Scientist: The target is ribonuclease VapC from Actinomycetes: MIVLDSGVLIAYANPDDAHHRGVLDLLSRASDESFSVTALTLAEALIHPVRADIVGEMVKAIAALGLYVEDLREQDAVALARVRAATGLKMPDALVVHTAERFGGSVATTDARLAAAAESRGLLVHQI

The starting minibinder is: MVEEIRRLVEAYIQLVELIEARIEKVGLSEEQVRMAAEFLAYAPEILVEQIRRAIERARSGGGSSNQ

Modelled complex:
Amino acid sequence: MIVLDSGVLIAYANPDDAHHRGVLDLLSRASDESFSVTALTLAEALIHPVRADIVGEMVKAIAALGLYVEDLREQDAVALARVRAATGLKMPDALVVHTAERFGGSVATTDARLAAAAESRGLLVHQI
Amino acid sequence: MVEEIRRLVEAYIQLVELIEARIEKVGLSEEQVRMAAEFLAYAPEILVEQIRRAIERARSGGGSSNQ
């Protein structure tokens, strides 16, 4: 299981993104694994498509990956708060780390700060 | 210019291969497969077509003059 951040989704769907090739390399090497996002990460990745009126194109790109979308549950509240307190991450990124911890998964990210925080938590990180 | 075109073609091929692998190995729904096909059909198609024509012209000595 690999938990993807919004930067990875954006780079995957956008050939002009500086990380497009690196994300394709990672996802291709792990093409038989479960790919997961948090619902908040999915919303983050959709902000620009909404503003540019290209949500339909982004939704098609995302559908092709066969993602699991993981919800934040009430019982996750304490663990999530502990991740944020320990790492200083903004809540969307803290939720990525928490979700990877919850399922024993790895994290894929284009963000060096999120990568470092996830590593400090003992997670395997695919930094692009 | 030629390096940029090659890089774009390689990225598109890699994208096609990834999506084919996801369809085969993950068991996407019929709707997800349809959406994936639509995405692949529209993803940099104009640039890919221009690249294909440029490559074809170079191989045939510019025989595609009616374009």

None of these binders has been made or tested, so every structure and binding effect is a prediction.

Is M35A a good idea or a bad idea for binding?

Colleague: A bad idea; predicted binding drops. M35, in the binder's second helix, lies against target V59, K60 and A63, while alanine reaches only K60. The long nonpolar side chain probably helps by covering that patch. The starting design remains the parent sequence, the best so far and the basis for the next mutant.

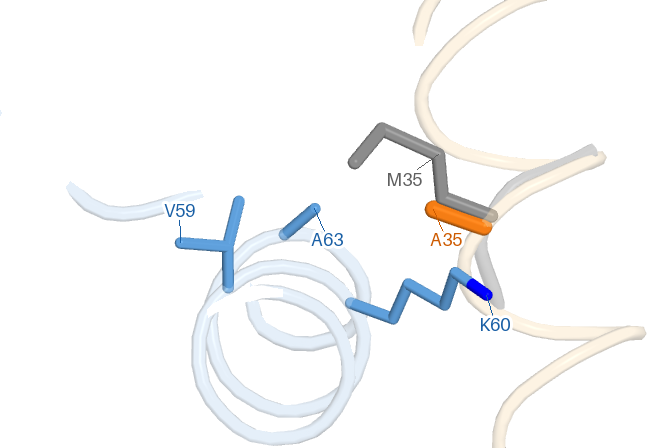
M35A beside target V59, K60 and A63, with the old side chain gray, the new one orange and target residues blue. The close-ups each come from a single predicted structure, whose polar contacts are dashed; the text goes by what most predictions agree on, which may be fewer bonds.

Scientist: Is the R22V mutant a weaker or stronger partner for the target?

Colleague: Far weaker, the prediction suggests. From the binder's first helix, R22 hydrogen-bonds to the target backbone at S31, E33 and L65 and rests against target F35. Valine's side chain can donate no hydrogen bonds, which may be why the mutant cannot be placed reliably on the target. R22 stays.

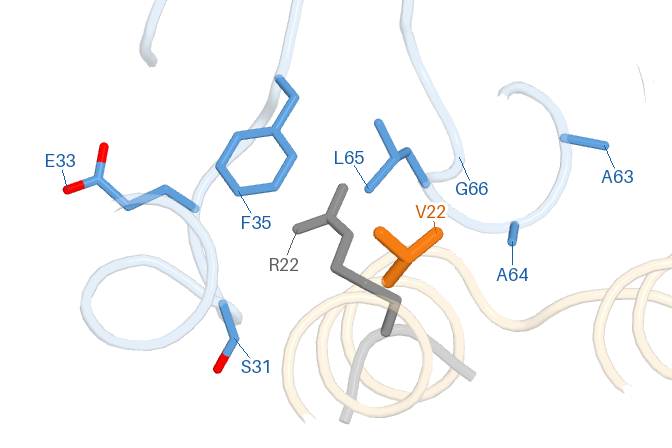
R22V laid onto the parent's pose, near target S31, E33, F35 and L65.

Scientist: How would you characterise the binding outcome of I46V?

Colleague: Essentially unchanged binding, as modelled. In the binder's second helix, I46 has no consistent target contact, and valine only grazes target P15. Removing a methyl group apparently matters little here, and the parent sequence is kept.

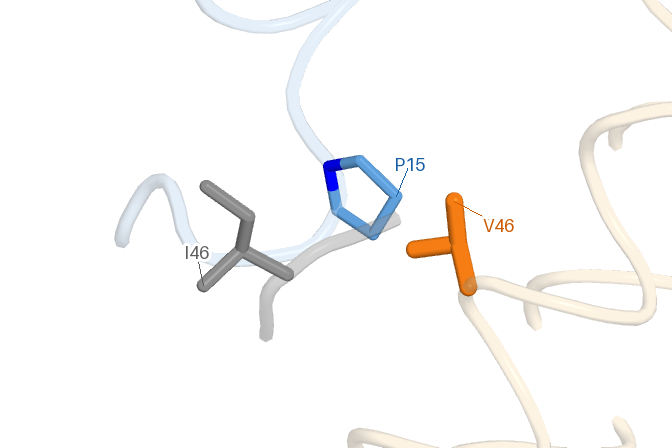
I46V near target P15, with the old binder laid onto the new pose.

Scientist: How do R7E, L15Q and A36G together affect the favourability of binding?

Colleague: It is predicted to go up. In the binder's first helix, R7 skims the similarly positive target R21, whereas E7 forms a salt bridge with it. Q15 keeps leucine's packing against target Y12 and L24 and adds a hydrogen bond to the Y12 backbone. In the second helix, G36 trades alanine's packing against target A64 for glancing contacts. The new polar pairings plausibly drive the gain, but no single mutation can be credited. All three enter the parent sequence.

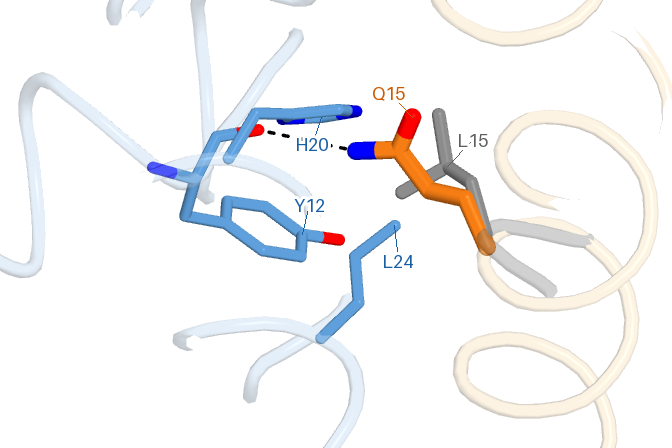
L15Q beside target Y12, H20 and L24.

Scientist: Is R22D an improvement or a regression over that parent sequence?

Colleague: A large regression in predicted binding, so it is dropped. No dependable binding arrangement emerges. Aspartate is short and negative, and presumably cannot replace arginine as a hydrogen-bond donor to the target backbone at S31, E33 and L65.

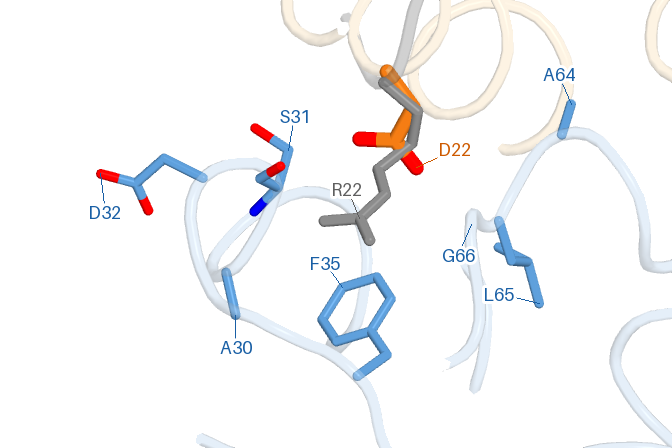
R22D laid onto the parent's pose, near target S31, D32, F35 and L65.

Scientist: What about Y42W, good idea or bad?

Colleague: Good idea; computed affinity rises. Y42, in the binder's second helix, has no lasting contact, but tryptophan reaches target E57, probably thanks to its larger ring system. Binder Q32 also settles against target A63. The gain comes despite binder E10 and Q14 losing their polar links to target R21, and binder Q15 its packing against target Y12. W42 is carried forward.

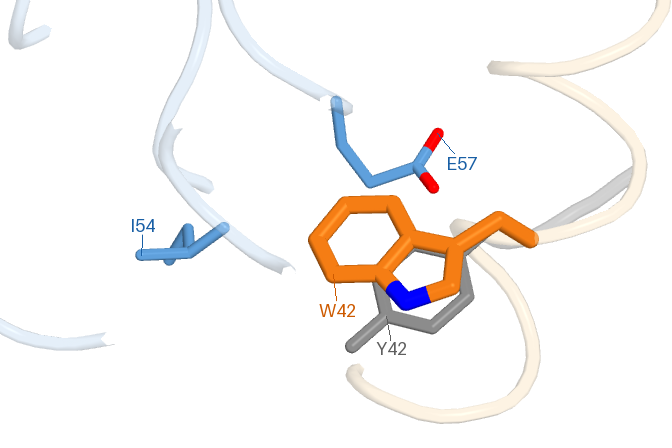
Y42W beside target I54 and E57.

Scientist: Does combining Q15P, L18I and L28Q make a weaker or stronger partner?

Colleague: A much weaker one, by prediction, and where it would sit is uncertain. In the parent sequence, Q15 bonds to the backbone of target Y12, L18 nestles against target Y12, L27 and L65, and the loop residue L28 covers target A64. Proline may distort the first helix, isoleucine's branching may fit poorly, and glutamine makes a nonpolar contact polar. Their effects cannot be separated, and none is kept.

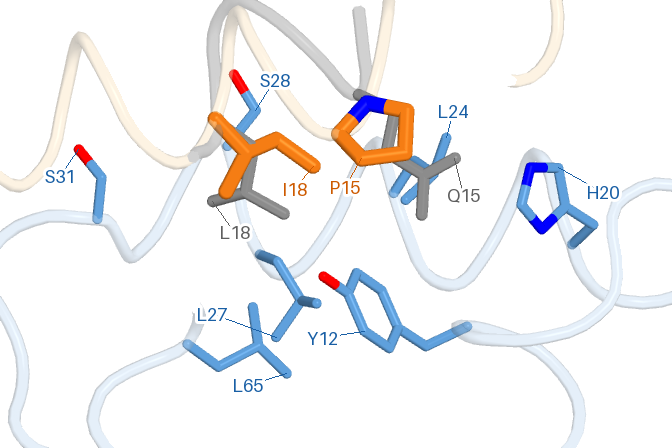
L18I and Q15P near target Y12, L24, L27 and L65.

Scientist: Characterise the binding outcome of A11S.

Colleague: Impaired binding is predicted. At this spot in the binder's first helix, both alanine and serine only brush target H20, R21 and L24, and binder Q14 even regains its hydrogen bond to R21. The contacts don't explain the decline, though serine's lower preference for helices might. A11 stays.

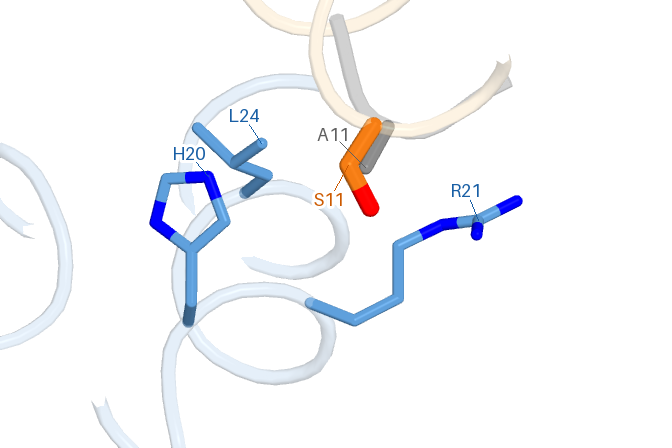
A11S beside target H20, R21 and L24.

Scientist: What does R22E do to the favourability of binding?

Colleague: It falls sharply in the model, which leaves the mutant's placement unresolved. Glutamate is longer than aspartate but likewise cannot donate arginine's hydrogen bonds, and the target's backbone carbonyls probably disfavour its negative charge. The parent sequence keeps R22.

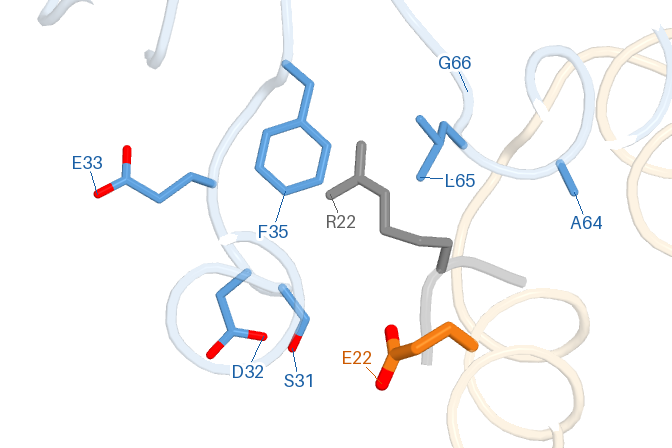
R22E laid onto the parent's pose, near target S31, E33, F35 and L65.

Scientist: Is V26Y an improvement or a regression?

Colleague: A large predicted regression. V26, in the binder's first helix, just grazes target G66. Tyrosine lies against target E33 and S34 and bonds to the S34 backbone, while binder E10, Q14 and Q15 recover their earlier contacts. However, binder L18 loses target Y12, binder Q32 loses target A63, and binder Q50 loses its bond to the backbone of target P15. The bulky ring may shift the binder at the expense of more useful contacts. V26 is retained.

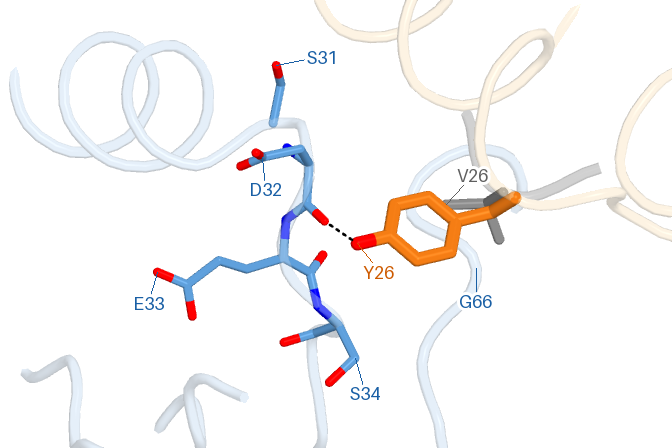
V26Y beside target E33, S34 and G66.

Scientist: Is I19A a good or bad idea for binding?

Colleague: A bad one; expected affinity drops steeply. I19, in the binder's first helix, presses against target A64, which alanine hardly reaches. Binder Q50 also loses its hydrogen bond to target D16. A small target residue like A64 probably needs a bulky nonpolar partner to fill the space above it. I19 stays.

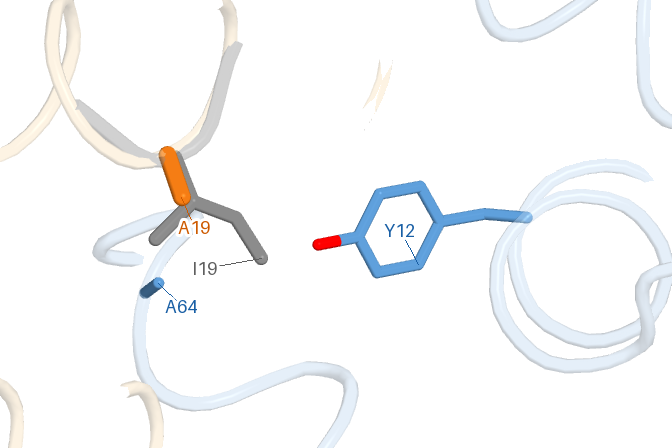
I19A beside target Y12 and A64.

Scientist: Is the R22K mutant a weaker or stronger partner?

Colleague: Far weaker, it appears from the prediction. Lysine keeps the positive charge, the packing against target F35 and L65, and the bonds to the target backbone at S31 and E33. It misses the bond to L65, however, and binder Q50 loses its bond to target P15. Charge alone seems insufficient: arginine's broad guanidinium group probably bridges backbone sites that none of the replacements can span. The parent sequence stands.

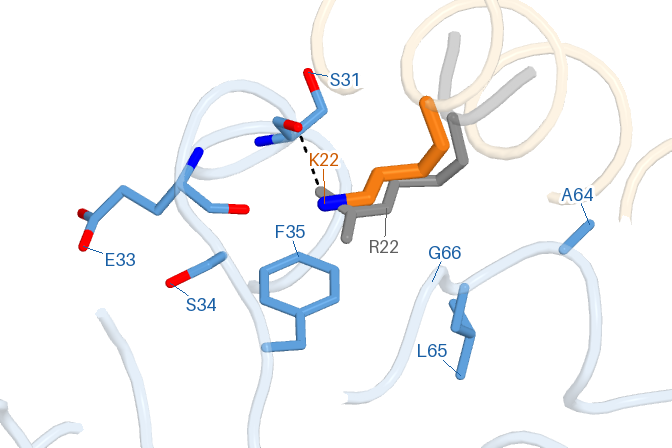
R22K beside target S31, E33, F35 and L65.

Scientist: How would you describe binding with E10R, Q15N and F39P together?

Colleague: Severely impaired, as computed. Binder E10 has no stable contact, but R10 puts a positive charge near target R21. Binder N15 still contacts target Y12 and L24, though its hydrogen bond to Y12 no longer goes to the backbone. In the binder's second helix, F39 covers target K60 and A61, while proline keeps only K60. Binder L18, K25 and Q32 lose contacts too. Repulsion, lost packing and helix distortion could each contribute, and the whole set is discarded.

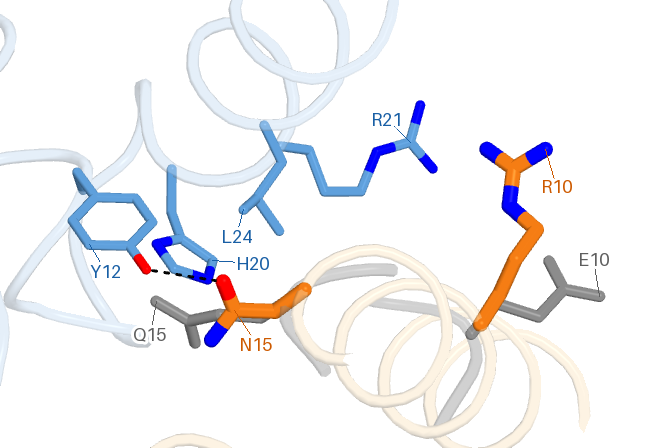
Q15N and E10R near target Y12, H20, R21 and L24.

Scientist: How is the favourability of binding affected by A11S, E38Q and E45R?

Colleague: It goes far down in the prediction. Binder S11 again makes only light contact. In the binder's second helix, Q38 still lies against target K60 but lacks glutamate's salt bridge, and position 45 has no regular partner before or after. Since A11S alone costs less, the other mutations probably add to the damage. The lost salt bridge is a likely cause, though no mutant isolates it. None is adopted.

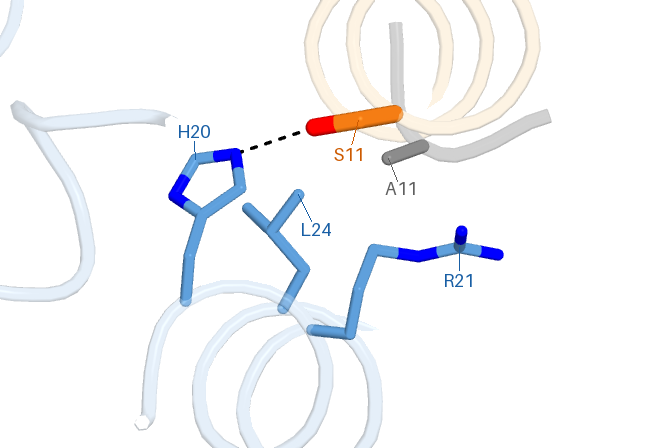
A11S near target H20, R21 and L24.

Scientist: Is P44A an improvement or a regression over the parent sequence?

Colleague: An improvement in modelled binding. Neither residue at binder position 44 holds a contact with the target, so the effect seems indirect. Replacing proline may let the second helix take a more regular shape, and on that helix F39 now reaches target A13 and W42 reaches target P15. A44 joins the parent sequence.

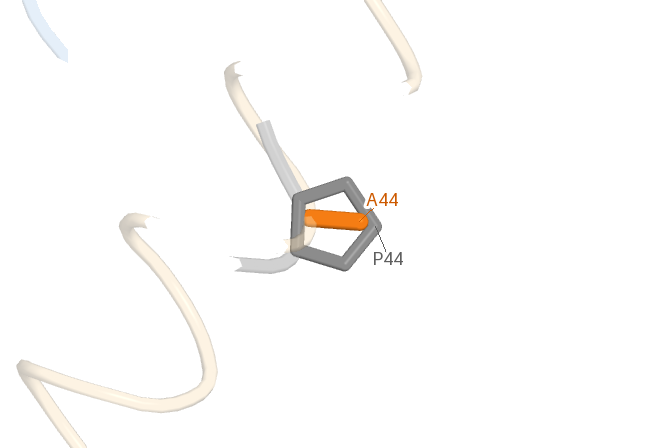
P44A, with no target residue close enough to be drawn.

Scientist: And Q50Y, good idea or bad?

Colleague: Bad idea; predicted binding drops. Q50, in the binder's second helix, hydrogen-bonds to target D16 and the backbone of target P15. Tyrosine lies against both loop residues but bonds only to D16. Binder Q32, F39 and W42 also lose target A63, A13 and P15, respectively. The slimmer amide probably suits this loop better than a large ring, so Q50 stays.

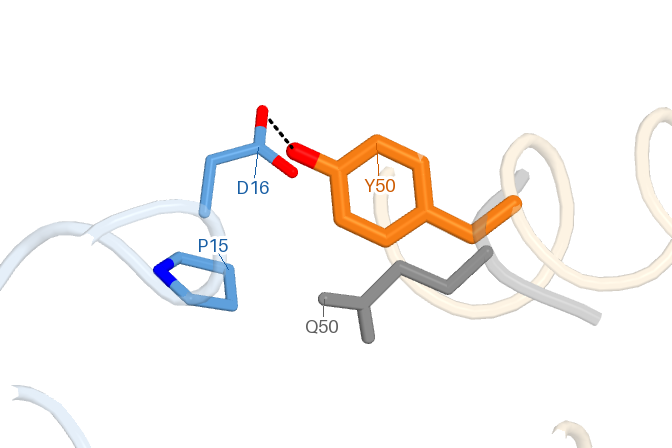
Q50Y beside target P15 and D16.

Scientist: Which design comes out best overall?

Colleague: The one carrying R7E, L15Q, A36G, Y42W and P44A. It is predicted to bind far better than the starting design, and its interface is modelled with confidence.

Its sequence is: MVEEIRELVEAYIQQVELIEARIEKVGLSEEQVRMGAEFLAWAAEILVEQIRRAIERARSGGGSSNQ

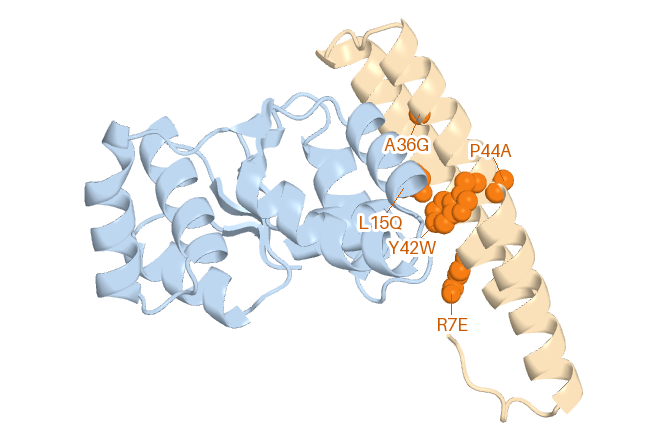
The whole final complex, with the target pale blue, the binder pale orange and side chains that differ from the start as orange spheres.

Scientist: So what does this target want from a binder?

Colleague: The predictions most clearly favour arginine at binder position 22, bonding to the target backbone at S31, E33 and L65. They also favour substantial nonpolar side chains: I19 against target A64, M35 across target V59, K60 and A63, and W42 against target P15 and E57. Binder L18, L28 and F39 extend that packing, although they are only changed in combinations.

The favoured polar residues match their neighbours. Binder E7 and E38 pair with target R21 and K60, while binder Q15 and Q50 bond to the target backbone at Y12 and P15. Of these, only Q50 is changed on its own.

The predictions argue against replacing binder R22, even with lysine, trimming I19 or M35 to alanine, and putting serine at binder position 11 or tyrosine at 26 or 50. More tentatively, they favour keeping positive charge away from target R21 and proline out of the binder's helices, even at a position that makes no contact itself.